# Fitting a nanobody to an FBA_2 domain protein

A phenylalanine in a surface loop is the landmark of this site, an aromatic ring with acidic neighbours that the starting nanobody approaches with both CDR1 and CDR2. It belongs to our target, an FBA_2 domain-containing protein from Caenorhabditis tropicalis. Nothing here is measured: every structure and every effect on binding is a prediction.

Target sequence: MEKVTIYASTLDRHEIDYDFIKNFKVLVIEGVTELTIPIIQNLQNQIVHFQLYLNDFLQNPDFIVLIKNWVAKSKPIGSCFTFLCFEDESGLITILNRVRDQIEGAVAGDKCVNIPMSNSTVLKVSYEECTEIKSLIKMTVVPL

Starting nanobody (VHH): EVQLVESGGGLVQAGGSLRLSCVASGIDVRLGLMAWYRQPPGNERDWVATIYYGKTKYADSVKGRFTVSRDNAKNTLYLQMNSLEPEDTATYYCWDDYTDIWGQGTLVTVSS

Predicted starting complex, target first:
């Protein structure tokens, strides 16, 4: 199973069929609802694209918790979460600065923060602007 | 099906003000990320302003003069336009990100 798209208008943690969706390499979540850290933490797919606006999550300490959990679990190379957000570049820089400041060992790069995970892997947290109204934050585990 | 209807356009003197309204209607109306665009005569459609819950963004050309707001009880998006200039002459459209639906537009003409 390569890819599945689900629509989250009123997604409840107890309504998610995790056994079904875990069989897909790529999960795309669309919708207009807010997601919480318990939901996001339970997603086991290699690649997850959150195509809904997660501004509150990205600005919340829960985003830092997610990053710390990925490091603690030694998430494998190819793990990738992407988050749509409604920010201008200064807002994106603020989000990345908080990651740099609150994660021990984090190193700033060009539009990114790199967090050592092991001798051979790095968690890269980066941003890009997609349009005047949409921006993207990305978490990716890559080799050194 | 969702429909967006703009109103409030008209002829106004430079330095004047107008308030545009965009009423969303239909059986599945959702008010997430919404925006105003404008199309000057003979030109392409340009982004004007975006609203997402309590957050707003504005094009540099309108910042400080225009204010986007929303009344969720009325399913209505507003654009308050102050200190209007002839260069603001355009057909103004509201747009809903979730549905990718546009209104039919309302013409604003700013005279010297």
């Amino acid at each position: 199973m390569e890819k599945v798209t689900i629509y989250a208008s009123t997604l409840d943690r107890h309504e998610i069929d995790y056994d079904f969706i875990k069989n897909f390499k790529v999960l795309v979540i669309e919708g207009v609802t807010e997601l919480t850290i318990p939901i996001i933490q339970n997603l086991q797919n290699q690649i997850v694209h959150f195509q809904l606006y997660l501004n509150d999550f990205l600005q919340n300490p829960d985003f830092i918790v997610l990053i710390k959990n990925w490091v603690a679990k030694s998430k494998p190379i190819g793990s990738c979460f992407t988050f749509l957000c409604f920010e201008d570049e200064s807002g994106l820089i603020t989000i990345l600065n908080r990651v740099r400041d609150q994660i021990e060992g984090a190193v700033a790069g060009d539009k990114c923060v790199n967090i050592p995970m092991s001798n051979s892997t790095v968690l890269k947290v980066s941003y890009e602007e997609c349009t005047e109204i949409k921006s993207l934050i990305k978490m990716t585990v890559v080799p050194l | 099906e969702v429909q967006l209807v703009e109103s409030g356009g008209g002829l106004v003197q430079a330095g004047g003000s107008l308030r545009l309204s965009c009423v969303a209607s239909g059986i599945d109306v959702r008010l997430g990320l919404m925006a105003w665009y404008r199309q000057p005569p003979g030109n392409e459609r340009d982004w004007v302003a975006t609203i997402y819950y309590g957050k707003t963004k504005y094009a540099d050309s309108v910042k400080g003069r225009f204010t986007v707001s929303r009344d969720n009880a009325k399913n209505t998006l507003y654009l308050q336009m102050n200190s209007l200039e002839p260069e603001d002459t355009a057909t103004y459209y509201c747009w809903d990100d979730y549905t990718d639906i546009w209104g039919q537009g309302t013409l604003v003409t700013v005279s010297s």

Residues are numbered sequentially along each chain, not by an antibody scheme. The landmark is target Phe86. Target Tyr53, Ile133 and Val32 offer more nonpolar surface, while Glu34, Glu87, Asp88, Glu132 and Lys134 supply charge. Both chains begin with a Tyr53, so keep the two apart. Each mutant is made from, and compared with, the working design, meaning the best so far.

## 1. Y52W/Y98W

Q: Binder Tyr52 in CDR2 lies against target Tyr53, Asn55 and Phe86 and hydrogen-bonds to the backbone of that Tyr53. Binder Tyr98 in CDR3 rests on target Val32. What happens when both become tryptophan?

A: Predicted binding is reduced, and we keep the starting design. The mutant cannot be placed reliably on the target. The larger rings may fit poorly, but either substitution could be responsible.

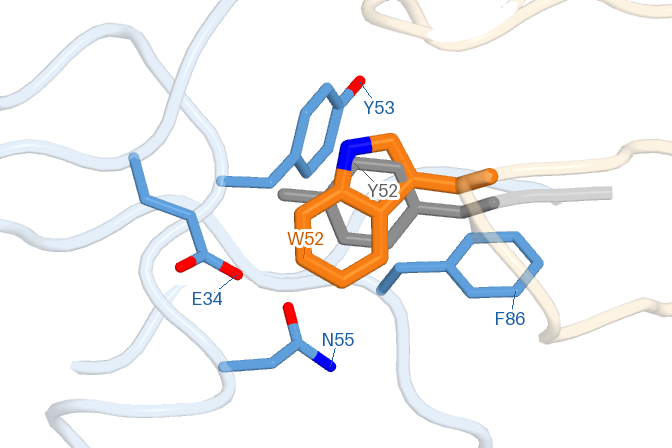
Y52W near target Glu34, Tyr53, Asn55 and Phe86, with the old side chain gray, the new one orange and target residues blue. Dashes in these pictures mark polar contacts in a single prediction; the text goes by what most predictions agree on, which may be fewer bonds.

## 2. L33F/D97N

Q: Binder Leu33 in CDR1 contacts target Tyr53 and Phe86. Binder Asp97 in CDR3 hydrogen-bonds to target Tyr53 and forms a salt bridge with Lys134. What if the leucine becomes aromatic and the acid becomes an amide?

A: This mutant is predicted to bind much more weakly and is set aside. No dependable structure emerges. A lost charge pair and crowding between rings are both plausible causes.

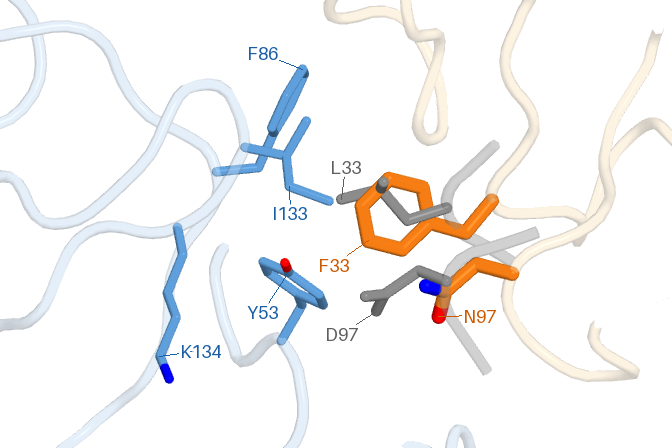
L33F/D97N with target Tyr53, Phe86, Ile133 and Lys134.

## 3. Y52F/Y98F

Q: Return to binder Tyr52, beside target Tyr53, Asn55 and Phe86, and binder Tyr98, on target Val32. What if each keeps its ring and gives up its hydroxyl?

A: Predicted binding is reduced, so the working design stands. The modelled complex is uncertain. Phenylalanine cannot make tyrosine's side-chain hydrogen bonds, which might matter at position 52, but this pair cannot establish that.

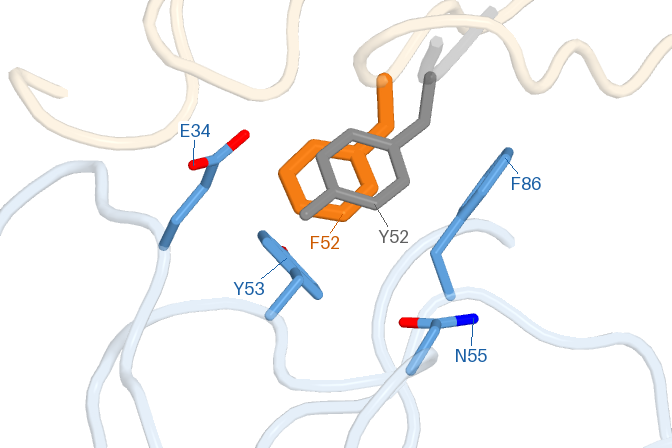
Y52F beside target Glu34, Tyr53, Asn55 and Phe86.

## 4. Y98F

Q: What do you expect when only binder Tyr98, the partner of target Val32, becomes phenylalanine?

A: The mutant is predicted to bind more weakly and is dropped. Y98F alone could therefore account for the previous result. The contacts do not explain why: the tyrosine shows no hydrogen bond to the target, and the mutant has no trustworthy placement.

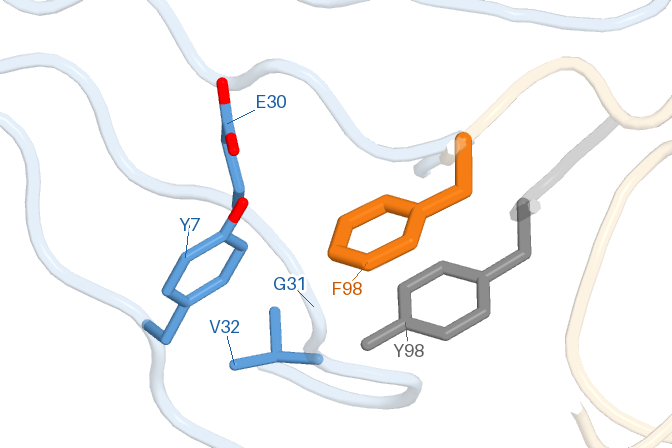
Y98F with target Tyr7, Glu30, Gly31 and Val32.

## 5. R30G/Y52E

Q: Binder Arg30 in CDR1 has no lasting contact with the target, whereas binder Tyr52 meets target Tyr53, Asn55 and Phe86. How do glycine and glutamate fare in their places?

A: Predicted binding is sharply reduced, and neither is kept. Without a reliable complex, we can only infer causes. Glutamate puts negative charge against aromatic rings in an already acidic region, and glycine may loosen CDR1.

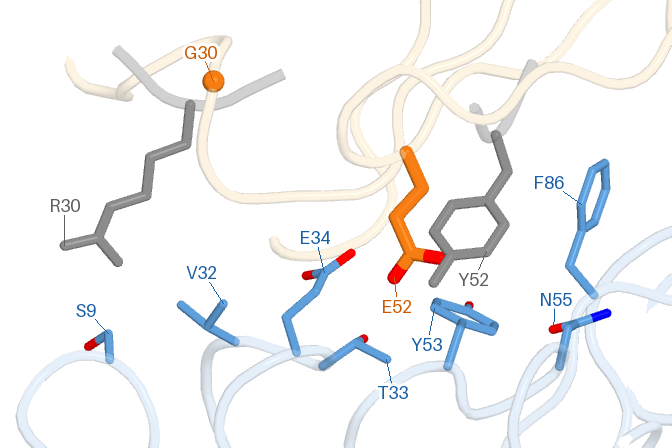
R30G/Y52E with target residues including Val32, Glu34, Tyr53 and Phe86.

## 6. Y52F/K57Y

Q: Binder Lys57 in CDR2 lies along target Phe86 and Asp88 and hydrogen-bonds to the backbone of Glu87 and Glu132. What if it becomes tyrosine while binder Tyr52, bonded to the backbone of target Tyr53, becomes phenylalanine?

A: The pair is predicted to bind far more weakly, so we stay with the starting design. The new contacts are uncertain. A rigid, neutral ring may be a poor replacement for a flexible cation among acidic residues, although Y52F may contribute.

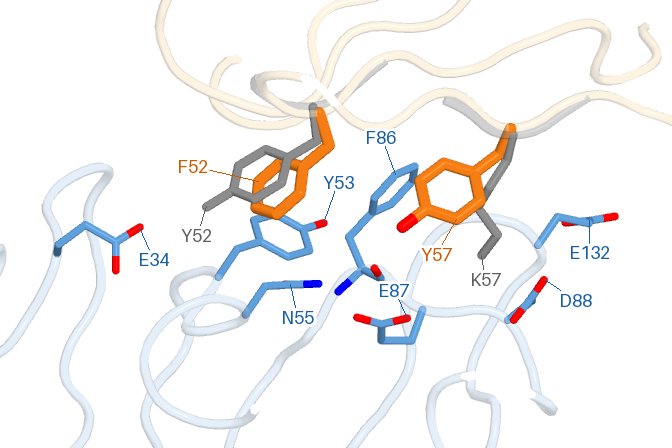
Y52F/K57Y overlaid on the earlier design's pose, with target residues including Tyr53, Phe86, Glu87, Asp88 and Glu132.

## 7. T50A

Q: Binder Thr50 in CDR2 sits against target Phe86 and Ile133. What does trimming it to alanine do?

A: Predicted binding is greatly improved, and this mutant becomes the working design. Ala50 still touches both target residues. Binder Lys57 gains a hydrogen bond to the backbone of target Ile133, while binder Trp95 loses its contact with that residue. Removing bulk and a hydroxyl from a nonpolar spot probably lets the surfaces settle together more comfortably.

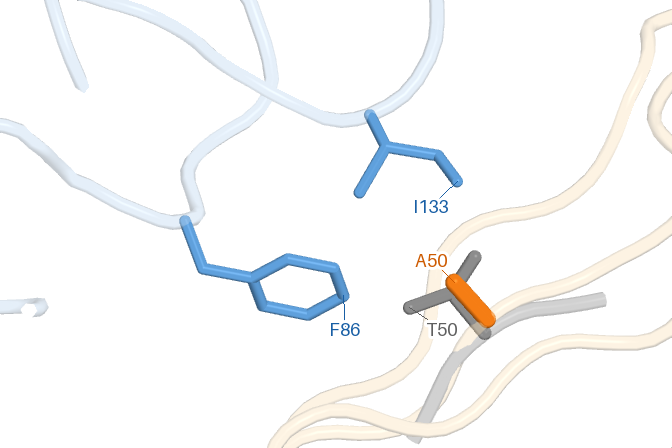
T50A with target Phe86 and Ile133.

## 8. A35W

Q: Binder Ala35, at the end of CDR1, only grazes target Ile133. What happens with tryptophan there?

A: Predicted binding is greatly reduced, and Ala35 stays. The mutant yields no convincing arrangement with the target. There is probably too little room for an indole ring, since a light contact need not mean an empty pocket.

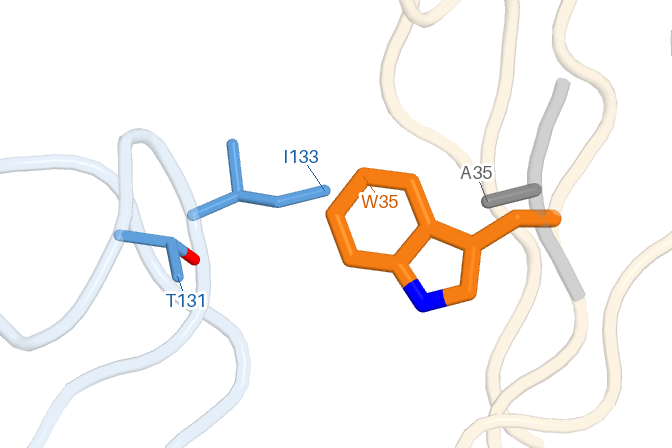
A35W near target Thr131 and Ile133.

## 9. T56S

Q: Binder Thr56 in CDR2 brushes target Phe86. What follows from removing its methyl group to give serine?

A: Predicted binding is essentially unchanged, and we keep threonine. Serine touches target Phe86 just as lightly, suggesting that the methyl group contributes little.

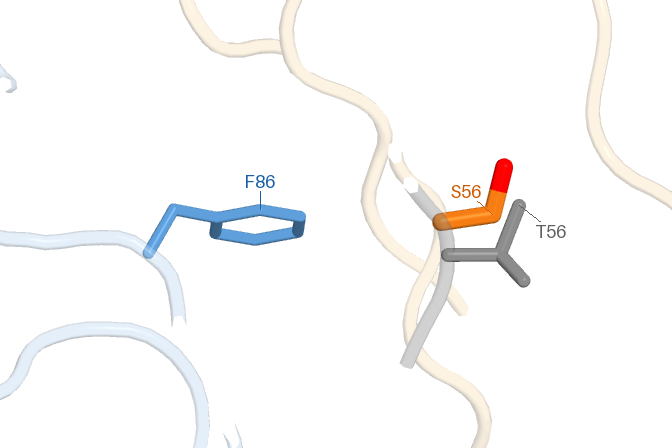
T56S beside target Phe86.

## 10. L31I/Y98L

Q: Binder Leu31 in CDR1 just reaches target Val32, and binder Tyr98 now rests on target Gly31 and Val32. How do isoleucine at 31 and leucine at 98 compare?

A: This mutant is predicted to bind about as tightly as the working design and is not adopted. Ile31 makes no persistent contact, Leu98 holds target Val32 but not Gly31, and binder Lys57 picks up target Asp88. A ring at 98 thus seems dispensable in this setting, though the earlier cost of phenylalanine remains unexplained.

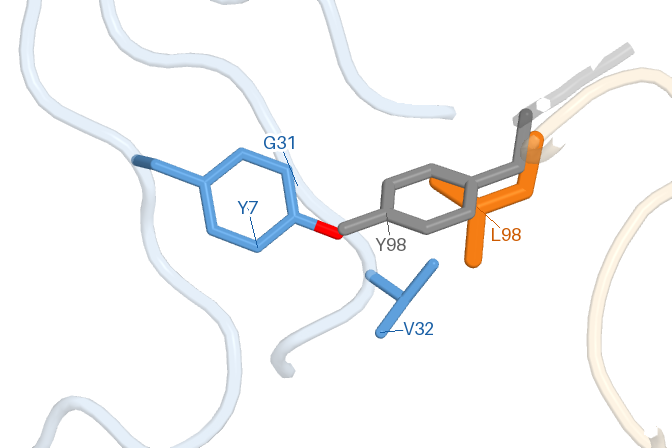
Y98L with target Tyr7, Gly31 and Val32.

## 11. L31F/K57R

Q: Binder Leu31 skims target Val32. Binder Lys57 now contacts target Phe86 and Glu87 and hydrogen-bonds to the backbone of Glu87, Glu132 and Ile133. What do phenylalanine at 31 and arginine at 57 do?

A: The mutant is predicted to bind more tightly, and both substitutions join T50A in the working design. Phe31 still only skims target Val32. Arg57 lies against target Phe86, Glu87 and Asp88, keeping only the backbone bond to Glu132. Binder Trp95 regains contact with target Ile133 as binder Tyr37 loses it. Arginine's broad, positive end may suit this acidic loop, but its effect cannot be separated from that of Phe31.

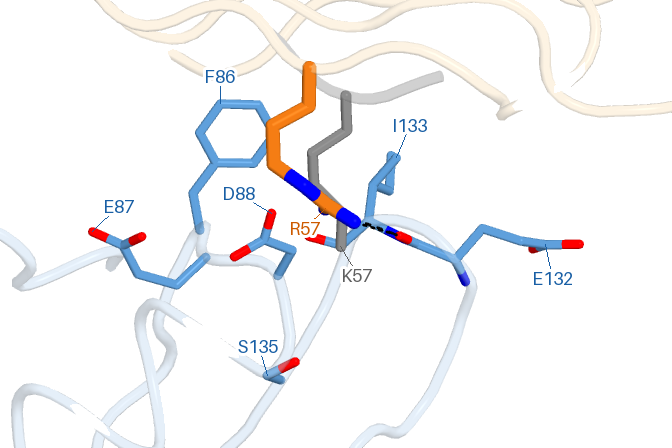
K57R with target residues including Phe86, Glu87, Asp88, Glu132 and Ile133.

## 12. R57Y/Y98I

Q: Binder Arg57 spans target Phe86 to Asp88 and bonds to the Glu132 backbone, while binder Tyr98 now touches target Tyr7, Gly31 and Val32. What if they become tyrosine and isoleucine, respectively?

A: Predicted binding is strongly reduced, and the working design stays as it is. No reliable geometry is available. Both mutants carrying Tyr57 fare badly, which suggests a preference for positive charge here, though each carries another substitution.

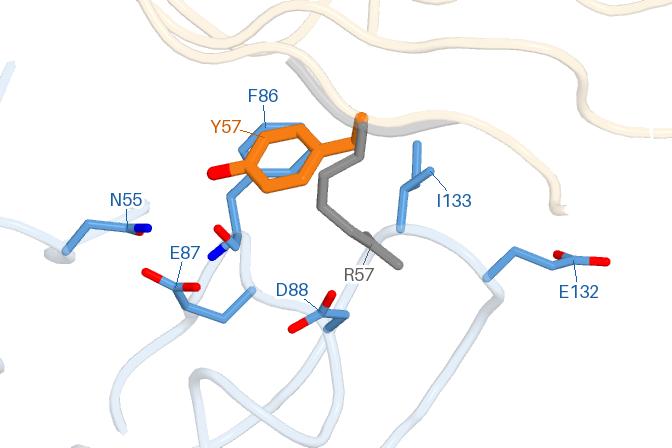
R57Y overlaid on the earlier design's pose, with target residues including Phe86, Glu87, Asp88 and Glu132.

## 13. Y52L/Y53R

Q: Binder Tyr52 contacts target Tyr53 and Phe86 and hydrogen-bonds to the former's backbone. Next door in CDR2, the binder's own Tyr53 scarcely meets target Val32. What happens with leucine at 52 and arginine at 53?

A: Predicted binding is improved, and both are carried forward. Leu52 keeps the contacts with the target rings but loses the hydrogen bond. Arg53 bonds to the backbone of target Val32 and Tyr53 and forms a salt bridge with Glu34, while binder Phe31 gains contact with target Thr33. The pair appears to divide the old job of Tyr52, with leucine covering nonpolar surface and arginine supplying polar bonds. Neither is tested alone.

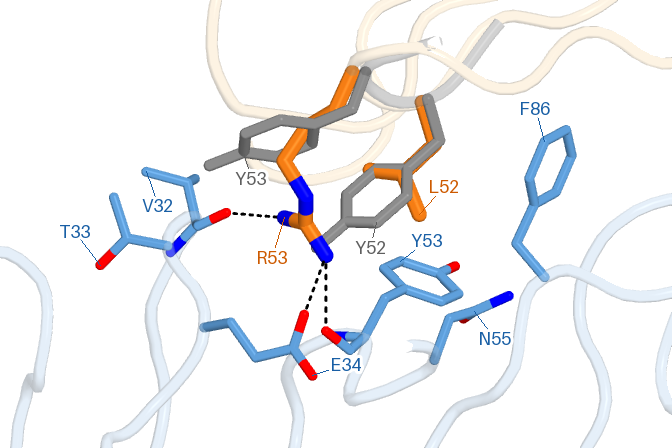
Y52L/Y53R with target residues including Val32, Glu34, Tyr53 and Phe86.

## 14. F31I

Q: Binder Phe31 now lies against target Val32 and Thr33. What does exchanging its ring for isoleucine do?

A: Predicted binding is about the same, so Phe31 remains. Ile31 keeps target Val32 and loses Thr33, while binder Arg53 adds close contact with target Glu34. An aromatic ring seems unnecessary here.

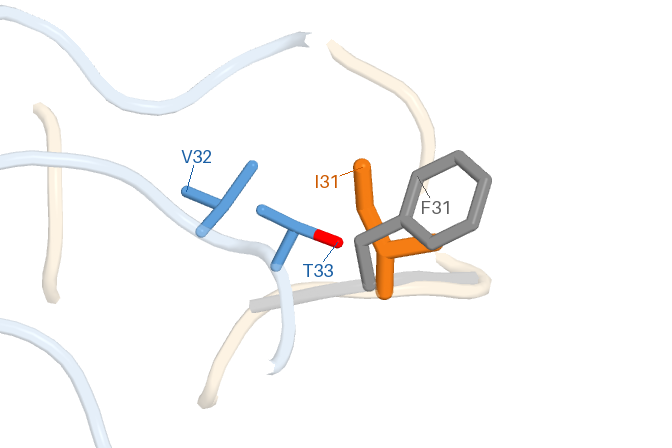
F31I beside target Val32 and Thr33.

## 15. L33M

Q: Binder Leu33 nestles against target Tyr53, Phe86 and Ile133. How does unbranched methionine compare?

A: The substitution leaves predicted binding roughly unchanged and is not kept. Met33 touches the same residues, although binder Arg53 loses its bond to the backbone of target Val32. A flexible nonpolar chain of similar size apparently serves about as well.

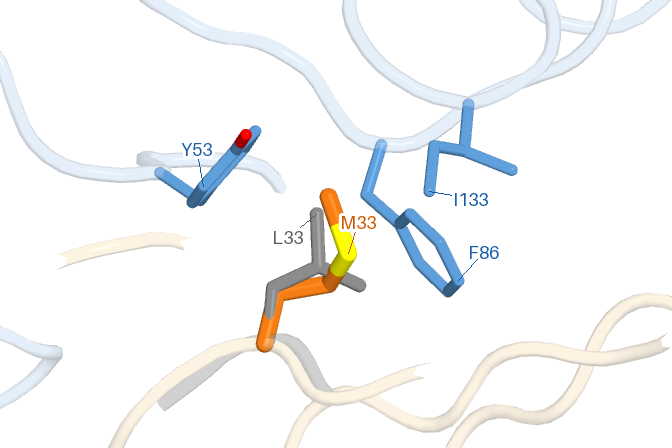
L33M with target Tyr53, Phe86 and Ile133.

## What this target wants from a binder

The best design overall is mutant 13, which carries L31F/T50A/Y52L/Y53R/K57R. It is predicted to bind much more tightly than the starting nanobody, and its interface is modelled with confidence.

Final sequence: EVQLVESGGGLVQAGGSLRLSCVASGIDVRFGLMAWYRQPPGNERDWVAAILRGKTRYADSVKGRFTVSRDNAKNTLYLQMNSLEPEDTATYYCWDDYTDIWGQGTLVTVSS

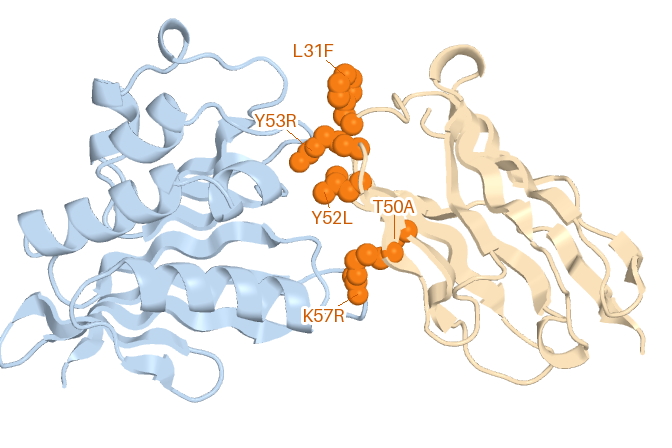
The whole final complex, with the target pale blue, the binder pale orange and the side chains that differ from the start as orange spheres.

The predictions favor a compact nonpolar centre over target Tyr53, Phe86 and Ile133. Alanine at binder position 50 is the clearest lesson, because its large gain comes from a single substitution. Leucine or methionine serves at 33, and leucine serves at 52 when paired with Arg53. Binder Trp47, from the framework, and Trp95 also contact target Ile133.

Around that centre, they favor complementary charges and hydrogen bonds to the target backbone. Binder Arg53 pairs with target Glu34, binder Lys55 with target Glu87, and binder Asp97 with target Lys134, while binder Arg57 lies along the acidic loop. Near target Val32, binder position 31 accepts phenylalanine or isoleucine. Tyrosine is the safest choice at 98, where leucine is tolerated alongside L31I.

The predictions argue directly against tryptophan at 35 and phenylalanine at 98. Tyrosine at 57, glutamate at 52, Y52W/Y98W and L33F/D97N also accompany weaker predicted binding, but those warnings come from paired substitutions whose separate effects remain unknown.